# Reading a nanobody interface with the Era G domain

The target is the Era-type G domain of the GTPase Era from Mycobacterium tuberculosis: HSGFVCLVGRPNTGKSTLTNALVGAKVAITSTRPQTTRHAIRGIVHSDDFQIILVDTPGLHRPRTLLGKRLNDLVRETYAAVDVIGLCIPADEAIGPGDRWIVEQLRSTGPANTTLVVIVTKIDKVPKEKVVAQLVAVSELVTNAAEIVPVSAMTGDRVDLLIDVLAAALPA

The starting binder is a 116-residue nanobody: EVQLVESGGGLVQPGRSLTLSCAASGFTIENYLMGWYRQAPGKQRELVAAIYLDMTNYADSVKGRFTISRDNAKNSIYLQMNSLRPEDTALYYCAASFNLRKFRYWGQGTQVTVSS

This is the structural model for those sequences.
Amino acid sequence: HSGFVCLVGRPNTGKSTLTNALVGAKVAITSTRPQTTRHAIRGIVHSDDFQIILVDTPGLHRPRTLLGKRLNDLVRETYAAVDVIGLCIPADEAIGPGDRWIVEQLRSTGPANTTLVVIVTKIDKVPKEKVVAQLVAVSELVTNAAEIVPVSAMTGDRVDLLIDVLAAALPA
Amino acid sequence: EVQLVESGGGLVQPGRSLTLSCAASGFTIENYLMGWYRQAPGKQRELVAAIYLDMTNYADSVKGRFTISRDNAKNSIYLQMNSLRPEDTALYYCAASFNLRKFRYWGQGTQVTVSS
């Protein structure tokens, strides 16, 4: 399995910390790719059986800086650039309008070939029953999610499980 | 194909206990969010209890009375319902949180009726 993954979500959902944890677990590569990819590569998570190429996709987390038509174009570009979108929703905050906005963009403009995985971040910050409550809330919100995976980038809890879920969602 | 089959419902008197079972096939439940929902006549379906690994959550209306559990060897979840009340009367559904064709896969449900 080999392919492209991006992490999306509103600010302060743990995307950057999770990216670093994913890359730090395997091999970190940073490059600018003008000829073969439209987005900067943040790193590669690699094993004998898979290769996960993490890329930046700026459009889905900056709705107030762009006109609505340009936002829709950026959502389409995000879908076209990657095989898997990892939507980050933190366990320690209630699901808000920003999360709902991103979910609607992913639902209304998504191509059939891109897999959506929801990543419930920051599970180290809340009691176990609140993690389950957030998993239920996410499951009710994101009806097109292929998987929902709770993780803690800070402690590394379930980061290896997330890697396996992402790798399994990539094309062979 | 994913299937969830509920069983164990019935007619019981207030204050008594009942255990619901949900057998899953087509996937292994161990690493999935599983739950029980219920729907009373004329009301919206509501979450009763959910389980993910060793973590559980309950609706406030059932805390202390209902217990969700999982048996990975039988690929099943259970709902132990104690101190049943007439307002617990509902059709109870088992659900799994993964995206095959719908966010939650709903079985036919099992009826629980609490009346004297």
């Amino acid at each position: 399995h080999s392919g492209f993954v991006c992490l999306v979500g509103r600010p302060n959902t743990g995307k950057s910390t999770l990216t670093n944890a994913l890359v730090g677990a395997k091999v970190a590569i940073t490059s600018t790719r003008p000829q073969t990819t439209r987005h900067a590569i943040r790193g590669i998570v690699h094993s004998d059986d898979f290769q996960i190429i993490l890329v930046d996709t700026p459009g889905l987390h900056r709705p107030r800086t762009l006109l609505g038509k340009r936002l829709n174009d950026l959502v389409r570009e995000t879908y076209a650039a990657v095989d898997v979108i990892g939507l980050c929703i933190p366990a320690d905050e209630a699901i808000g309008p920003g999360d709902r906005w991103i979910v609607e963009q992913l639902r209304s403009t998504g191509p059939a070939n891109t897999t959506l995985v929801v990543i419930v971040t920051k599970i180290d910050k809340v009691p176990k029953e609140k993690v389950v409550a957030q998993l239920v809330a996410v499951s009710e919100l994101v009806t097109n999610a292929a998987e929902i995976v709770p993780v803690s980038a800070m402690t590394g809890d379930r980061v290896d499980l997330l890697i396996d879920v992402l790798a399994a969602a990539l094309p062979a | 194909e994913v299937q969830l089959v509920e069983s164990g419902g019935g007619l019981v008197q207030p204050g008594r206990s009942l255990t619901l079972s949900c057998a899953a096939s087509g996937f292994t439940i161990e690493n999935y969010l599983m739950g029980w929902y219920r729907q009373a006549p004329g009301k919206q379906r509501e979450l009763v209890a959910a389980i993910y690994l060793d973590m559980t959550n309950y609706a406030d209306s059932v805390k202390g009375r209902f217990t969700i559990s999982r048996d990975n060897a039988k690929n099943s979840i259970y709902l132990q319902m104690n101190s049943l009340r007439p307002e617990d009367t509902a059709l109870y559904y088992c659900a799994a949180s993964f995206n095959l064709r719908k966010f939650r896969y709903w079985g036919q449900g099992t009826q629980v009726t609490v009346s004297s």

The site centers on a helical stretch of the target, where hydrophobic V131, V132, A133, L135 and V136 lie between K128 and E129 at one end and S139 and E140 at the other. Nearby are the target's loop residues T143, A146 and R158 and strand residues E147 and P150. Numbering is sequential along each chain and follows no antibody scheme.

All complexes here are computer models, and every binding outcome is predicted from them rather than measured. Each trial alters the template, meaning the best design so far, and is compared with it.

## Trial 1: L53->E and N99->G

Is predicted binding increased, decreased or unchanged by L53->E in CDR2 together with N99->G in CDR3?

Prediction: Increased. Binder L53 only grazes target R158, whereas E53 forms a salt bridge with it. Binder N99 brushes target A145 and A146, while G99 makes a backbone-to-backbone hydrogen bond with A146, perhaps because glycine lets the loop approach more closely. Either change could account for the gain, and both enter the template.

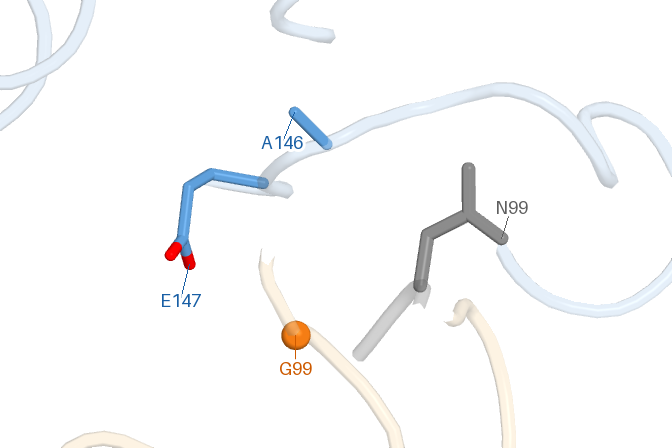
Binder N99->G near target A146 and E147, with the old binder overlaid on the new pose, the old side chain gray, the new residue orange and target residues blue. Dashes in these pictures mark polar contacts in a single prediction; only those that persist from model to model count as bonds in the text.

## Trial 2: N57->D and F98->E

Consider N57->D in CDR2 with F98->E in CDR3. Does the pair raise, lower or preserve predicted binding?

Prediction: Lowers it greatly. In the template, N57 hydrogen-bonds to the backbone of target E129 and rests against V132 and A133, while binder F98 skims target A146 and E147. The variant cannot be placed reliably on the target. Each change puts an acid near a target glutamate, so repulsion is plausible, but this trial cannot separate them. Neither is kept.

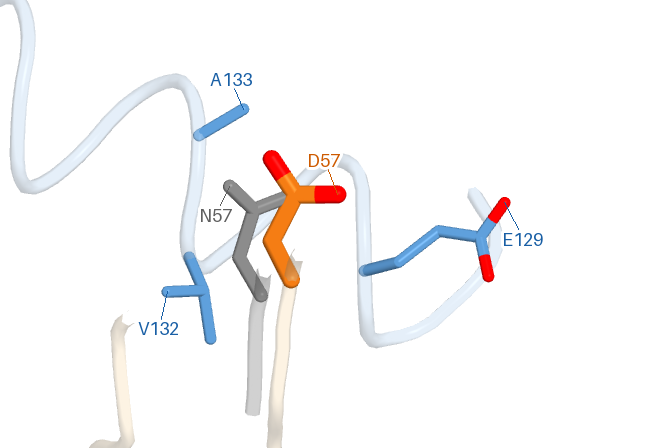
Binder N57->D beside target E129, V132 and A133.

## Trial 3: R104->K

Does R104->K in CDR3 render the nanobody less effective at binding in the model?

Prediction: Yes, less effective. Both side chains hydrogen-bond to target S139, but neighboring contacts shift. The backbones of binder G99 and L100 gain hydrogen bonds to target E147, while binder F103 loses its packing against target S139 and T143. This suggests that CDR3 settles less favorably here. R104 stays.

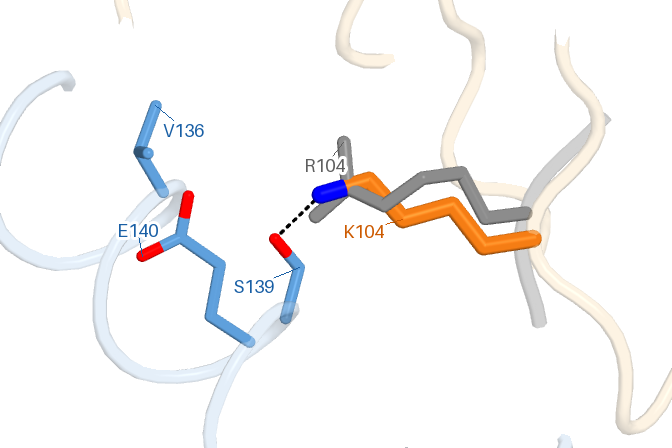
Binder R104->K beside target V136, S139 and E140.

## Trial 4: F98->E

Is predicted binding increased, decreased or unchanged by F98->E alone?

Prediction: Greatly decreased. Although binder F98 makes only glancing contact with target A146 and E147, its replacement leaves no dependable bound arrangement. The ring may support the shape of CDR3, or glutamate may repel target E147. This change suffices for a loss like that in trial 2, leaving the effect of N57->D unknown. F98 stays.

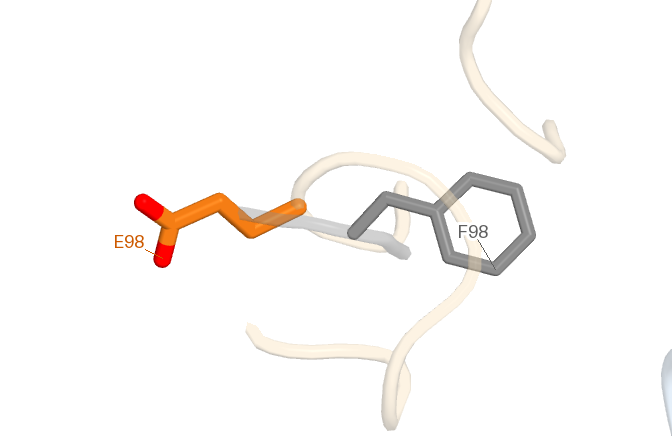
Binder F98->E, with the old binder overlaid on the new pose and no target residue close enough to draw.

## Trial 5: F103->N

Consider F103->N in CDR3. Does it raise, lower or preserve modeled binding?

Prediction: Raises it. Binder F103 lies against target S139, T143 and I148. Asparagine keeps the T143 contact and hydrogen-bonds to the S139 backbone, although binder framework residue Y37 loses its hydrogen bond to target E140. A small polar side chain may suit the accessible backbone near the helix end, at least in this setting. N103 joins the template.

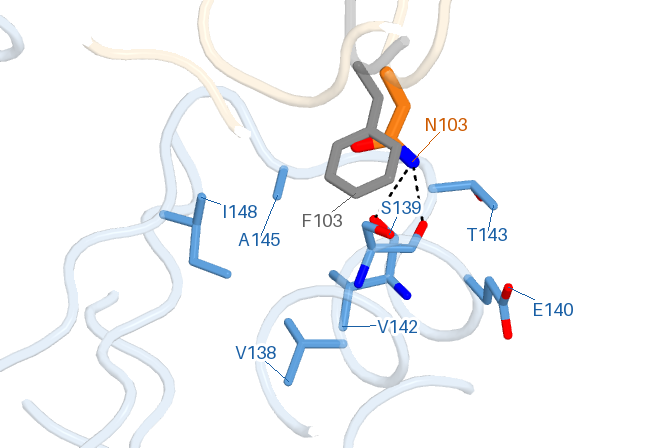
Binder F103->N among target residues including S139, E140, T143 and I148.

## Trial 6: I51->Y and T56->K

Do I51->Y and T56->K, both in CDR2, make the nanobody a less effective binder in the model?

Prediction: Yes, far less effective. Binder I51 grazes target V132, while Y51 has no consistent target contact. Binder K56, like threonine, brushes target E129 and V132, and it also approaches K128. Some contacts form elsewhere, but binder L33 loses target L135, and binder N103 loses its hold on target S139 and T143. Such scattered effects suggest a shifted fit. Neither change is kept.

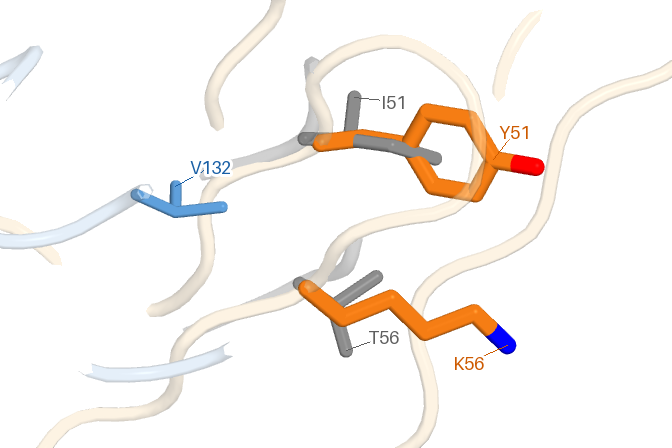
Binder I51->Y and T56->K near target V132.

## Trial 7: L33->Y and M55->W

Is predicted binding increased, decreased or unchanged by L33->Y in CDR1 with M55->W in CDR2?

Prediction: Sharply decreased. In the template, L33 nestles against target L135 and V136, and binder M55 against target K128 and V131. With both enlarged, the model finds no trustworthy placement. Crowding against the helix is a possible cause, though this pair alone cannot show which ring is responsible. The template stands.

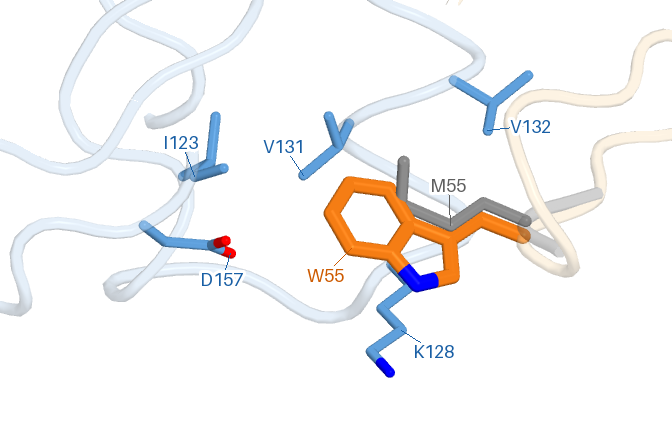
Binder M55->W among target I123, K128, V131, V132 and D157.

## Trial 8: R104->K

Consider R104->K now that the template carries N103. Does it raise, lower or preserve predicted binding?

Prediction: Roughly preserves it. Lysine again keeps the hydrogen bond to target S139. Binder Y37 regains its bond to target E140, and binder N103 gains packing with target V142 and a backbone-to-backbone bond with T143. The contrast with trial 3 suggests that the cost of lysine depends on its neighbor at 103. The template retains R104.

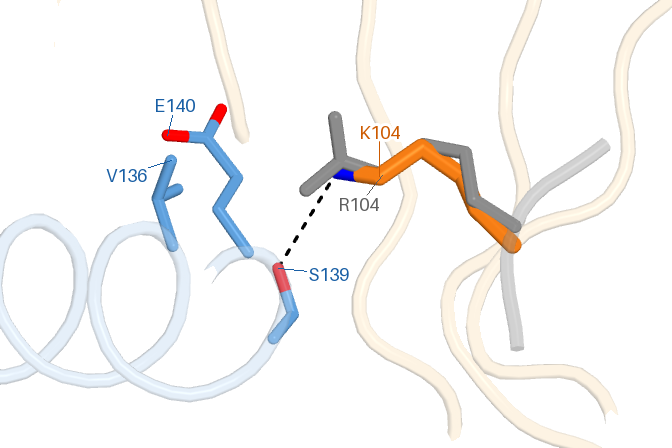
Binder R104->K near target V136, S139 and E140.

## Trial 9: T56->K

Does T56->K alone render the nanobody less effective at binding in the model?

Prediction: Yes, slightly. Both residues skim target E129 and V132, but lysine also nears target K128, where like charges may repel. Binder N103 loses its bond to the target S139 backbone, while binder Y32, Y37 and R101 gain hydrogen bonds. The much larger loss in trial 6 therefore seems to require I51->Y, alone or in combination. T56 stays.

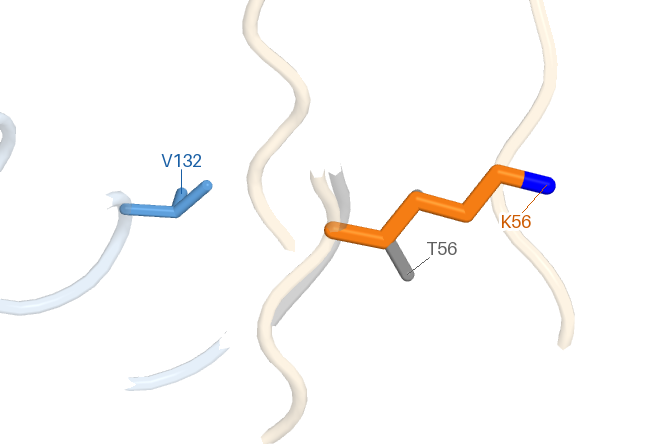
Binder T56->K near target V132.

## Trial 10: Y32->R

Is modeled binding increased, decreased or unchanged by Y32->R in CDR1?

Prediction: Increased. Binder Y32 has no lasting target contact, whereas R32 forms a salt bridge with target E147. Next to it, binder N31 gains a hydrogen bond to target R158 and packing against L161. Binder E53 loses its salt bridge to target R158, and binder N103 its bond to the target S139 backbone. The gain may come from CDR1 resettling once tyrosine is gone, and need not come from the new charge. R32 joins the template.

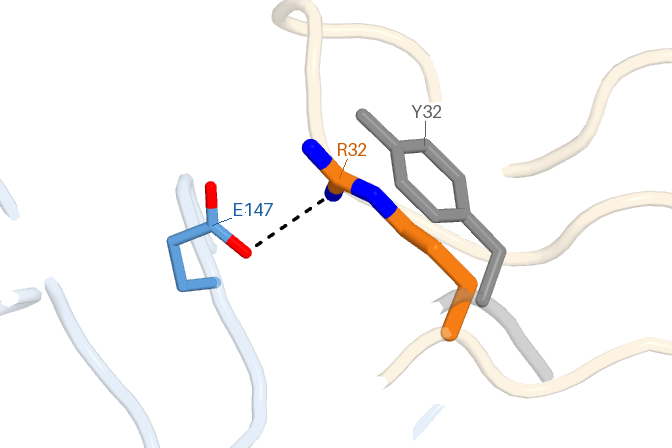
Binder Y32->R beside target E147.

## Trial 11: N57->L and N103->F

Consider N57->L with the reversal N103->F. Does the pair raise, lower or preserve predicted binding?

Prediction: Preserves it, approximately. Binder L57 gives up the hydrogen bond to the target E129 backbone but lies against E129, V132 and A133. Binder F103 contacts target S139, V142, T143 and I148, where the template's N103 only grazes T143. Given trial 5, the changes may offset each other, or position 103 may matter less in this template. Neither is adopted.

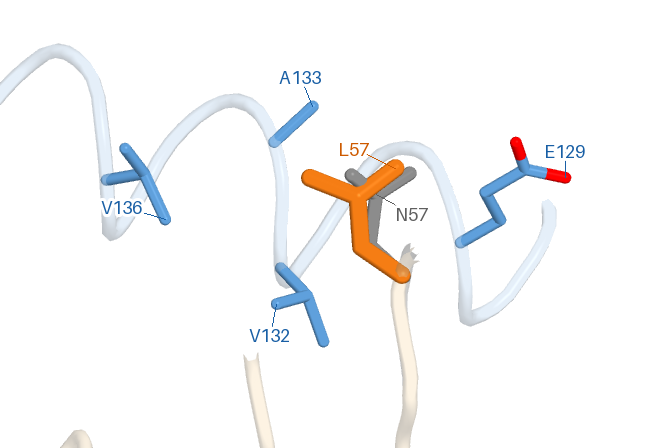
Binder N57->L beside target E129, V132, A133 and V136.

## Trial 12: D54->Q

Does D54->Q in CDR2 make the nanobody a less effective binder in the model?

Prediction: No; about equally effective. Binder D54 forms a salt bridge with target K128, while Q54 finds no stable partner. Binder R101 gains a hydrogen bond to the target backbone at A112, and binder N103 does so at target S139 and V142. These may compensate, or the bridge may contribute little. D54 stays.

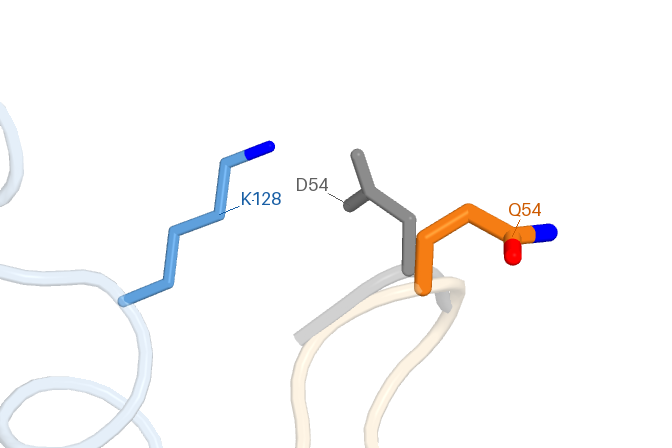
Binder D54->Q beside target K128.

## Trial 13: N57->Y

Is predicted binding increased, decreased or unchanged by N57->Y?

Prediction: Essentially unchanged. Tyrosine trades the hydrogen bond to target E129 for packing against it and still covers V132 and A133, as leucine does. Target R158 loses its hydrogen bond with binder N31 but gains a salt bridge with binder D54. Packing appears able to substitute for the hydrogen bond at 57. The template keeps N57.

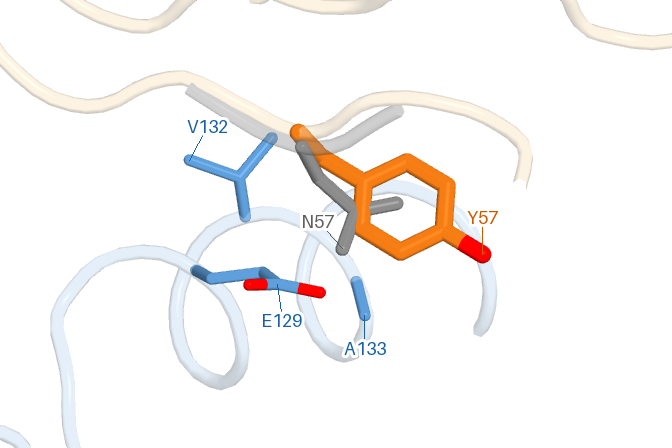
Binder N57->Y beside target E129, V132 and A133.

## Trial 14: R32->N

Consider R32->N. Does it raise, lower or preserve modeled binding?

Prediction: Roughly preserves it. The salt bridge to target E147 disappears, and binder N32 makes no persistent target contact. Binder R101 and N103 gain hydrogen bonds to the target backbone at A112 and S139, respectively. Unless these compensate, the gain in trial 10 probably owes more to removing tyrosine than to pairing charges. R32 stays.

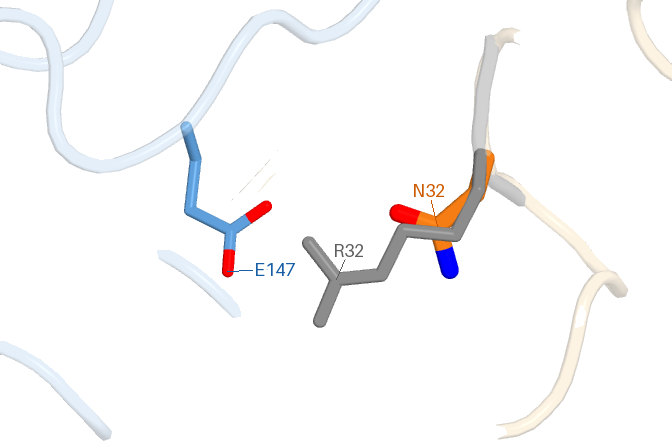
Binder R32->N near target E147.

## Trial 15: M55->W

Does M55->W alone render the nanobody less effective at binding in the model?

Prediction: No; about as effective. Tryptophan keeps methionine's contacts with target K128 and V131 and also reaches I123 and P150. Binder D54 loses its salt bridge to target K128, while binder Y37, E53 and R101 gain polar contacts. This tolerance points to L33->Y as the likelier problem in trial 7, though the templates differ. M55 stays.

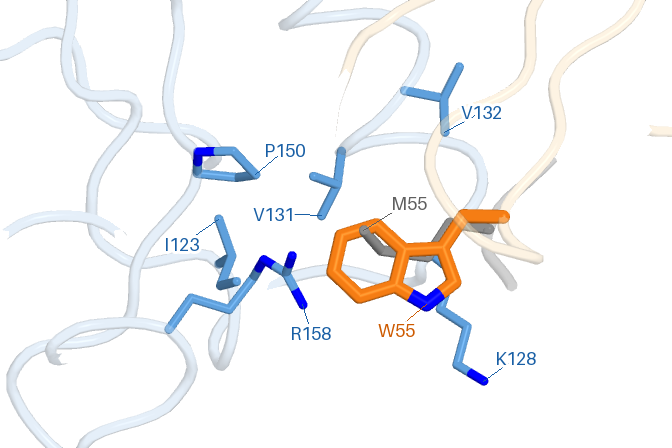
Binder M55->W among target I123, K128, V131, V132, P150 and R158.

## What this target wants from a binder

The best design overall comes from trial 10. It carries Y32->R, L53->E, N99->G and F103->N, has a confidently modeled interface, and is predicted to bind far better than the start.

Its sequence is: EVQLVESGGGLVQPGRSLTLSCAASGFTIENRLMGWYRQAPGKQRELVAAIYEDMTNYADSVKGRFTISRDNAKNSIYLQMNSLRPEDTALYYCAASFGLRKNRYWGQGTQVTVSS

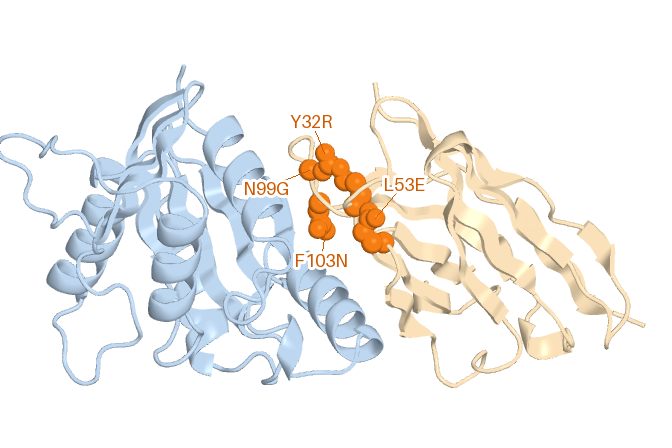
The whole final complex, with the target pale blue, the binder pale orange and side chains that differ from the start as orange spheres.

The predictions favor hydrophobic cover for the target helix: binder L33, L47 and Y52 around target L135 and V136, and methionine or tryptophan at binder 55 against target K128 and V131. Binder 57 covers target V132 and A133 about equally well as asparagine or tyrosine.

Around this core, they favor binder E53 near target R158 together with binder G99 against the target A146 backbone. They prefer arginine or asparagine to tyrosine at binder 32, beside N31, which meets target R158 and L161. Asparagine is favored at binder 103 in the only direct comparison, and arginine at 104 is the more dependable partner for target S139. The salt bridges from binder 32 and 54 each appear dispensable.

The predictions disfavor glutamate at binder 98, mildly disfavor lysine at 56 and, judging from paired changes, probably disfavor tyrosine at 33 and 51. Even a residue with little target contact, such as binder F98, can be costly to replace.